The target is a DUF1318 domain-containing protein.

Target sequence: MADTIGNLIDKLTIANIRIWTAEDVKRKANATDKEIADACRITNVANCQRNDLIQEIDESLNHMVKTGQPQKLYKQGSTKMYGKDK

Starting minibinder sequence: SFDRELESLARDARRATARSEEPSLLARARRLAAGAPDGLRHPAENAVENFEDDLSVISSPKVFRIVKQAFAPSLENLQAARRRQLARERQ

Here is the predicted structure of the unmutated complex.
């Protein structure tokens, strides 16, 4: 099920927060090699997610411009971490 | 070309074994990002920035292995994004 652009931006915001938090871990005093390695893996995954989300947003906007069609709005019915924990 | 250099860089990053390779990998990554097609420059710059950040926090050759293990997947992700872009251009 395709996300709306608003949902994609929300996911992008969370990816940015995860990157920020993990970058902070890389720089803490006395960080161990394991802690740095774990943080690097987190930032790499989150950066990949961030880039994929940016591309998806751009492609969705281009598609709407090309076709003249508004985005499809789907009711939130899928199991997502954010929708379930509140 | 961008496509060939991206493939080559991803392969070389995966295979790198020594910290002495860092300046070459980083310089190649920066040139790649500077020449990226529209829509891929920002993702390529993000991969470079993350690599630079990782290099700035490590002090040992052992941690370099970990950093390159993170960098190579980011280049592979960029390859996938490029393939999606090319597929859309052919429509």
């Amino acid at each position: 099920m395709a996300d709306t652009i608003g949902n994609l931006i929300d996911k992008l915001t969370i990816a940015n927060i995860r990157i920020w938090t993990a970058e902070d871990v890389k720089r803490k005093a006395n960080a161990t090699d394991k802690e740095i390695a774990d943080a690097c893996r987190i930032t790499n995954v989150a950066n990949c997610q961030r880039n994929d989300l940016i591309q998806e947003i751009d492609e969705s906007l281009n598609h709407m411009v090309k076709t003249g069609q508004p985005q499809k709005l789907y009711k939130q019915g899928s199991t997502k971490m954010y929708g379930k924990d509140k | 070309s961008f496509d060939r250099e991206l493939e080559s860089l991803a392969r070389d990053a995966r295979r790198a074994t020594a910290r002495s390779e860092e300046p070459s990998l980083l310089a190649r990554a920066r040139r790649l990002a500077a020449g990226a097609p529209d829509g891929l420059r920002h993702p390529a710059e993000n991969a470079v920035e993350n690599f630079e950040d990782d290099l700035s926090v490590i002090s040992s050759p052992k941690v370099f292995r970990i950093v390159k293990q993170a960098f190579a997947p980011s280049l592979e992700n960029l390859q996938a994004a490029r393939r999606r872009q090319l597929a859309r251009e052919r429509q």

All structures and outcomes here are computed predictions, and nothing was measured in the laboratory.

## Mutant 1

The N77->S mutant should bind the target less avidly than the starting design. Binder N77, on helix 4, rests against target C48 and hydrogen-bonds to target D52. Serine may be too short to do both, and the mutant has no reliable modelled placement. The starting sequence remains the working design.

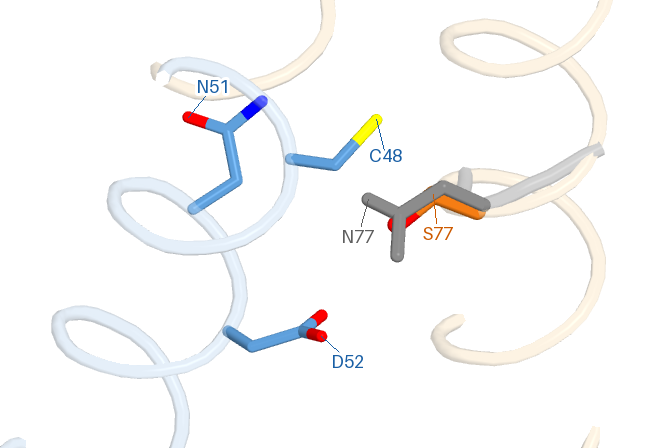
N77->S overlaid on the earlier pose near target C48, N51 and D52, with the old side chain gray, the new one orange and target residues blue. Here and below, any dashes link polar atoms that lie close in one sampled model; the text follows the consensus of the predictions, so the two can differ.

## Mutant 2

The predicted binding call for D54->E/I66->W/R84->Y is a large loss. Originally, binder D54 forms a salt bridge with target K26, I66 lies against target A37, and R84 engages target D52 and Q55. The mutant cannot be placed with confidence. Tryptophan may crowd A37, and tyrosine cannot replace a salt bridge to D52, but neither effect is isolated. The mutations are dropped.

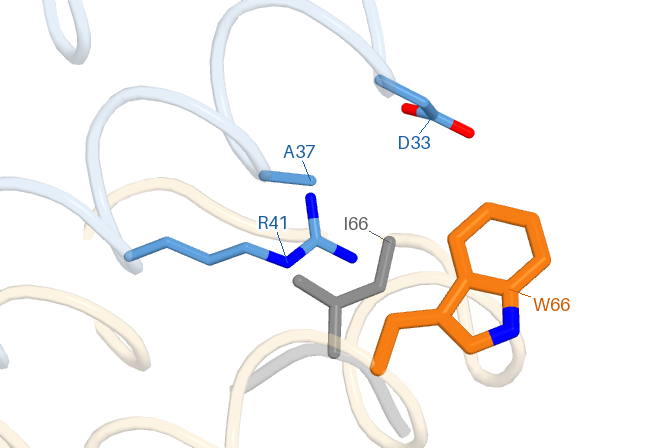
I66->W overlaid on the earlier pose near target D33, A37 and R41.

## Mutant 3

P43->R/I58->V/S74->F is predicted to leave binding potency about unchanged. Binder R43 keeps proline's contact with target N51 and adds a salt bridge to D52 and a hydrogen bond to Q55. F74 covers target N44, N47 and C48, where serine made little contact, and binder D54 gains a hydrogen bond to N44. However, V58 loses touch with target I36, and binder A81 and R84 lose their bonds to Q55. Gains and losses may cancel, and the working design is unchanged.

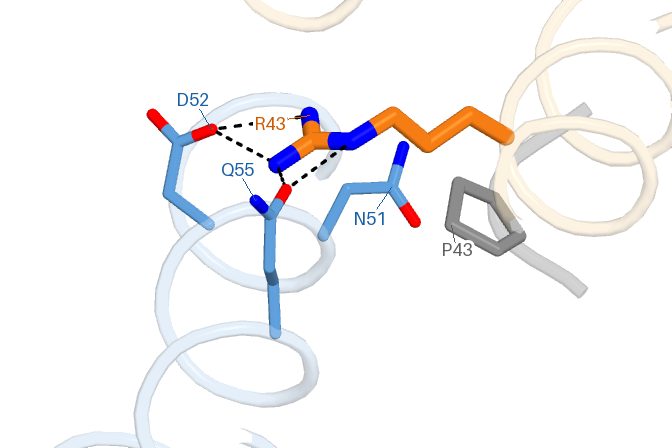
P43->R beside target N51, D52 and Q55.

## Mutant 4

The binder bearing I58->E/K62->R/N77->L is predicted to fall far below the working design, and its binding mode is uncertain. Glutamate puts a charge where binder I58 met nonpolar target I36, and leucine cannot reproduce N77's hydrogen bond to target D52. Either could contribute, while K62 only grazed target D33. None is kept.

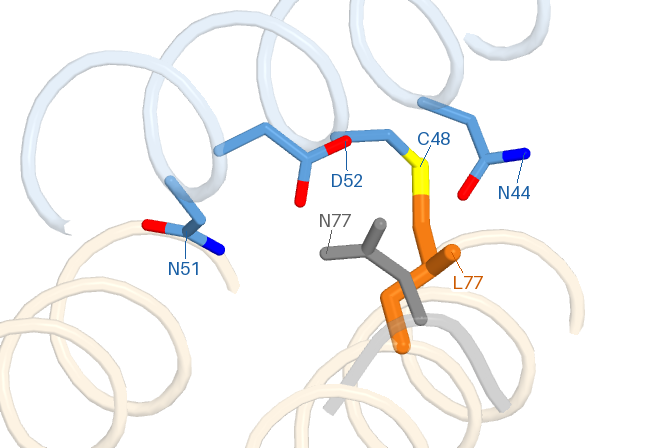
N77->L near target N44, C48, N51 and D52.

## Mutant 5

The S59->R mutant should bind much less avidly than the working design. Binder S59 sits in the loop between helices 3 and 4 and has no persistent target contact, while the arginine mutant yields no dependable pose. The contacts do not explain this result, and serine stays.

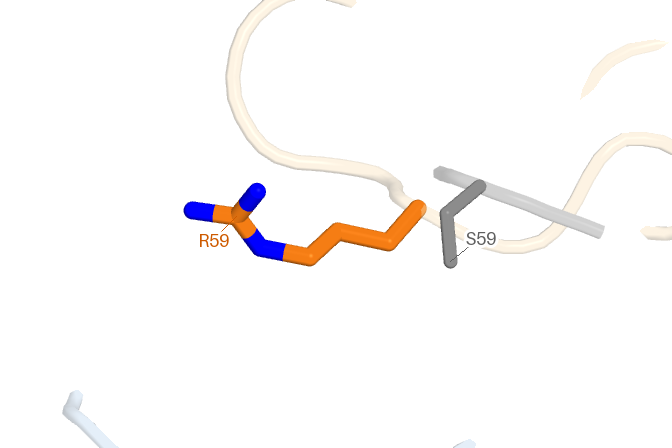
S59->R overlaid on the earlier pose, with no target residue close enough to draw.

## Mutant 6

For I66->D, the computed binding call is a loss. Binder I66 covers the methyl group of target A37, and the aspartate mutant has no well-defined placement. Burying a carboxylate against this nonpolar spot is probably costly. Isoleucine is retained.

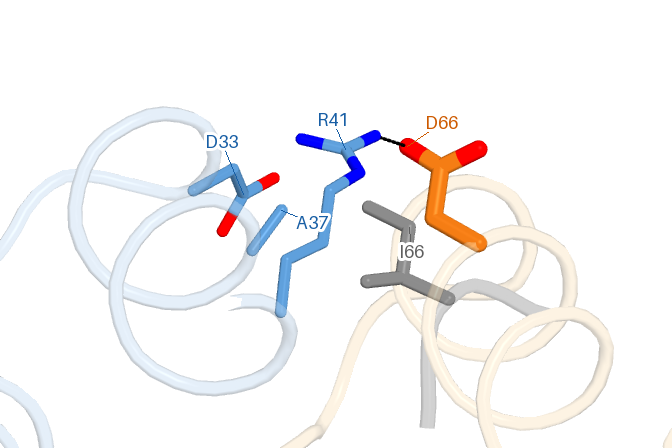
I66->D near target D33, A37 and R41.

## Mutant 7

V57->L/S59->R/A70->N is expected to make the binder more potent. Binder N70 preserves alanine's contact and backbone hydrogen bond with target N44, and adds a bond to the backbone of target C40. R59 hydrogen-bonds to the backbone of target A31, while L57 stays against target K26 but leaves R27. Since S59->R alone was a large predicted loss, its effect evidently depends on one or both accompanying mutations. All three enter the working design.

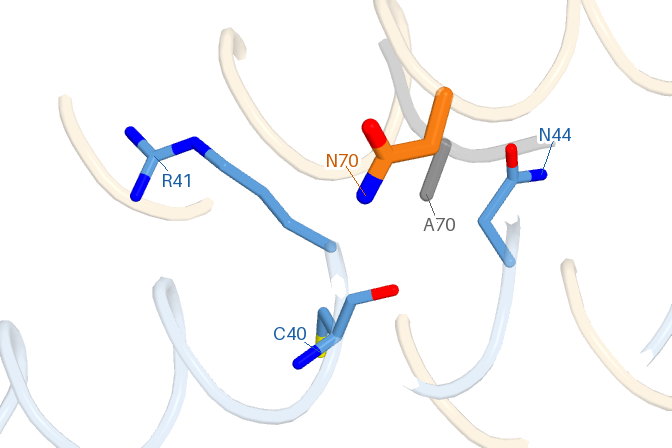
A70->N beside target C40, R41 and N44.

## Mutant 8

The binder bearing K62->E far outperforms the working design in predicted binding. Binder K62, early in helix 4, has no lasting target contact in this background, and glutamate only brushes target A37, so direct contacts do not account for the gain. The charge reversal may suit nearby target K34, or a negative charge may stabilize the start of the helix. E62 is carried forward.

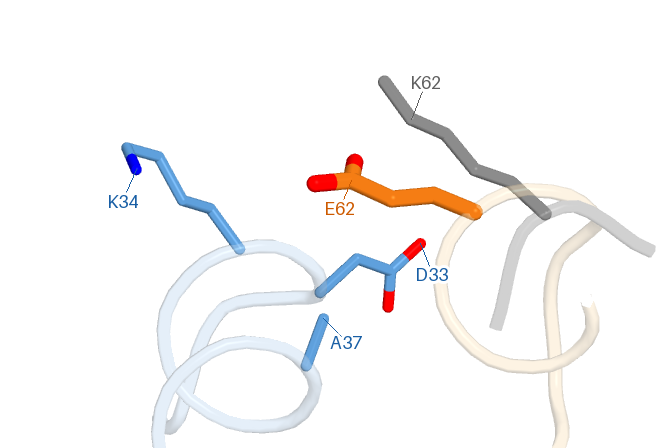
K62->E near target D33, K34 and A37.

## Mutant 9

The N46->Q/V63->S/N77->S mutant should bind far less avidly than the working design. Beforehand, binder N46 hydrogen-bonds to target N51, V63 sits against target D33 and I36, and N77 engages target C48 and D52. No trustworthy pose remains. N77->S was already unfavorable alone, and lengthening residue 46 or making residue 63 polar may add to the cost. The set is discarded.

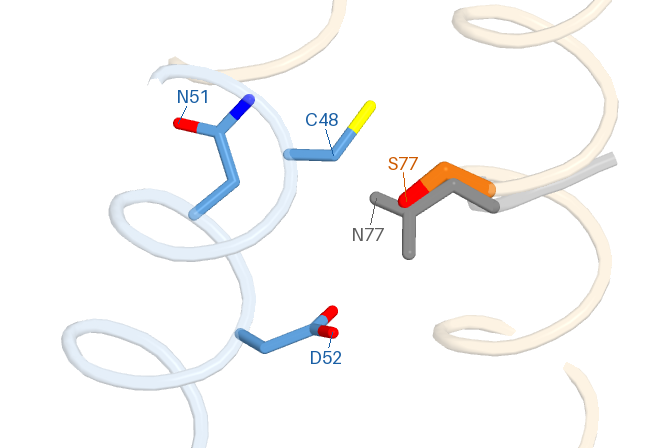
N77->S near target C48, N51 and D52.

## Mutant 10

The modelled binding call for R59->H/E62->W/S74->H is a large loss, with the placement unresolved. Binder R59 now pairs with target D33 as well as bonding to the A31 backbone, and the shorter, mostly neutral histidine is unlikely to do both. Tryptophan removes the negative charge at 62, and H74 adds bulk where serine skimmed target N44 and C48. Their effects cannot be separated, and none is adopted.

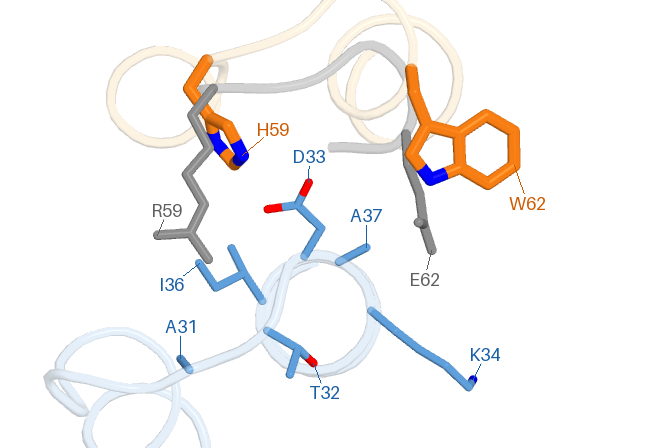
R59->H and E62->W overlaid on the earlier pose near target A31, T32, D33, K34, I36 and A37.

## Mutant 11

I58->V/V63->I/I66->V renders the binder more potent in prediction. Binder I63 keeps the contacts with target D33 and I36, and V66 adds target C40 to isoleucine's A37 and R41. Neither residue at 58 holds a target contact in this background. Binder R59 settles against target D33 and E62 against target K34, although N70 loses its backbone bond to target N44. Redistributing nonpolar bulk may seat helix 4 more closely. The three mutations are kept together.

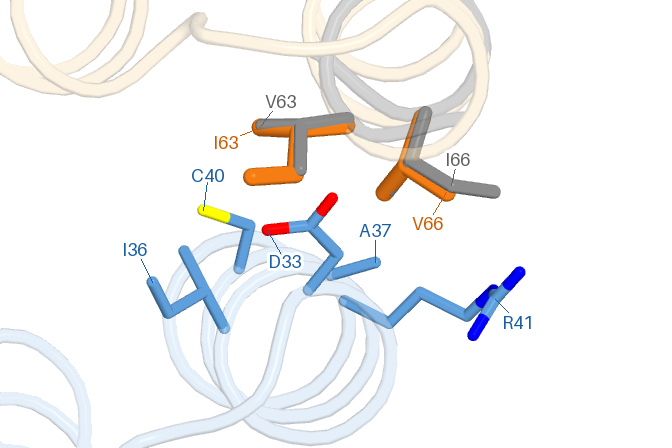
I66->V and V63->I against target D33, I36, A37, C40 and R41.

## Mutant 12

The binder bearing V66->Y/A81->P/Q85->E is computed to bind far more weakly than the working design, without a credible pose. Tyrosine may not fit where binder V66 meets target A37, C40 and R41. Proline could distort helix 4 where the A81 backbone bonds to target Q55. Glutamate at 85 could be repelled by target E59, which glutamine lightly touched. These causes are untested individually, and the mutant is set aside.

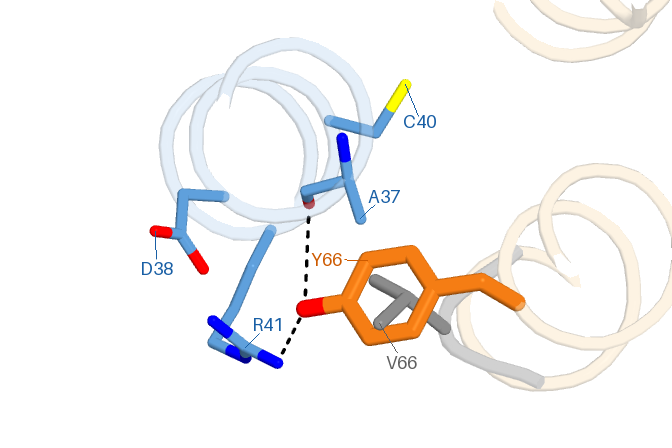
V66->Y near target A37, D38, C40 and R41.

## Mutant 13

The I63->S/V66->S/N77->S mutant should bind much less avidly than the working design, and it has no convincing placement. Serines at binder 63 and 66 remove nonpolar surface that covered target I36, A37 and C40. This probably compounds the cost of shortening N77, the partner of target D52. The working design stands.

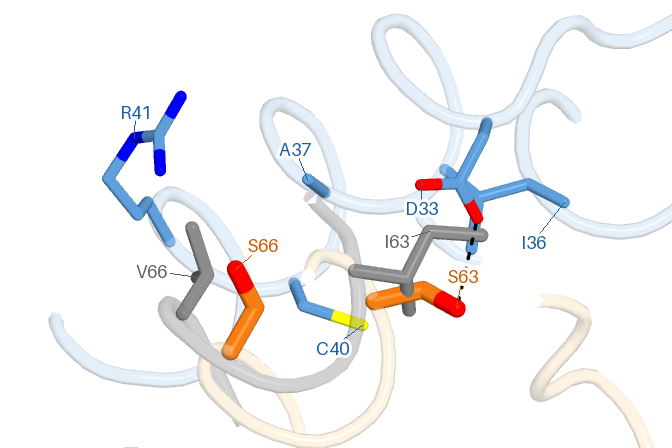
V66->S and I63->S near target D33, I36, A37, C40 and R41.

## Mutant 14

The predicted binding call for E62->D/N70->T/R84->H is a large loss, and the pose becomes unreliable. Each mutation shortens a contacting side chain: binder E62 lies against target K34, N70 bonds to the target C40 backbone, and R84 reaches target D52 and Q55. Aspartate could also aggravate repulsion from nearby target D33, while histidine largely gives up the positive charge. No single cause is established, and all three are rejected.

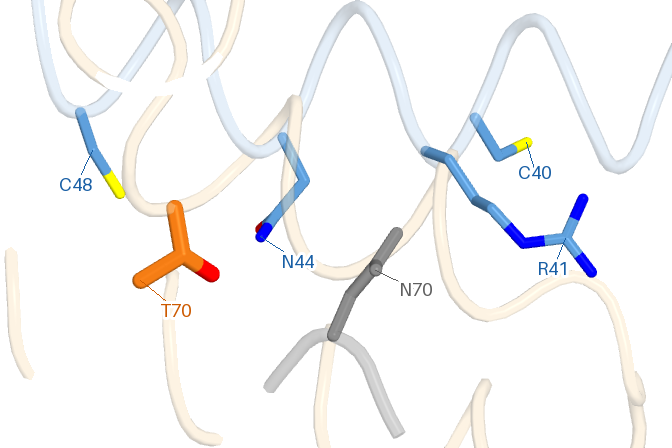
N70->T overlaid on the earlier pose near target C40, R41, N44 and C48.

## Mutant 15

N50->A/S74->N/N77->H is predicted to render the binder far less potent. Binder residue 50 is marginal to target N47 before and after, and N74 gains a hydrogen bond to target N44. H77 retains the contacts with target C48 and D52 and adds a bond to the C48 backbone. Binder V67 loses target C40, but the contacts otherwise offer little explanation for so large a drop. The mutations are not kept.

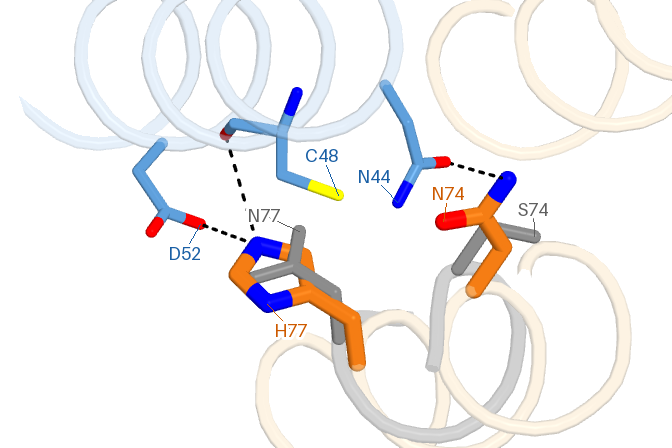
N77->H and S74->N beside target N44, C48 and D52.

## Mutant 16

The binder bearing S60->N is expected to underperform the working design. Both serine and asparagine hydrogen-bond from the binder loop to target D33. With asparagine, binder R59, E62 and V66 lose their close packing with target D33, K34 and C40, respectively, though N70 regains its backbone bond to target N44. The larger side chain may push this end of the interface apart. Serine is retained.

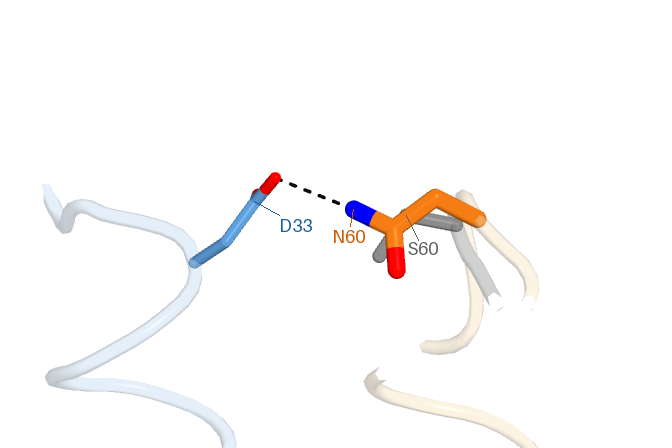
S60->N beside target D33.

## Final design

The best design is mutant 11, which carries V57->L/I58->V/S59->R/K62->E/V63->I/I66->V/A70->N. It is predicted to bind far better than the starting design, with a confidently modelled interface.

Final sequence: SFDRELESLARDARRATARSEEPSLLARARRLAAGAPDGLRHPAENAVENFEDDLSLVRSPEIFRVVKQNFAPSLENLQAARRRQLARERQ

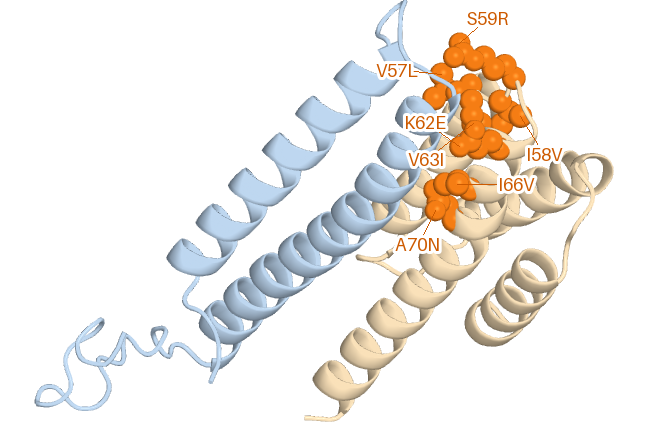
The whole final complex, with the target pale blue, the binder pale orange and side chains that differ from the start as orange spheres.

The predictions favor a binder whose helix 4 presents compact nonpolar side chains to target I36, A37 and C40, here I63, V66 and V67, with L57 alongside. Binder N70 adds a short amide that reaches the target C40 backbone. Further along, N77 and R84 hold target D52, R84 also bonds to target Q55, and R88 pairs with target E59. On helix 3, binder D54 complements target K26 and N46 bonds to target N51.

Around target D33 and K34, the predictions favor a small hydrogen-bonding serine at binder 60 and glutamate over lysine at 62, the clearest gain from a single mutation. Arginine at 59 suits target A31 and D33, but only in a supporting background.

The substitutions to avoid, each predicted to weaken binding on its own, are serine at 77, aspartate at 66 and asparagine at 60. Aromatics at 66, serine at 63 or 66, proline at 81 and replacements for R84 are also suspect, though they were tried only in combinations. Added hydrogen bonds do not by themselves ensure better predicted binding, particularly when existing contacts are lost.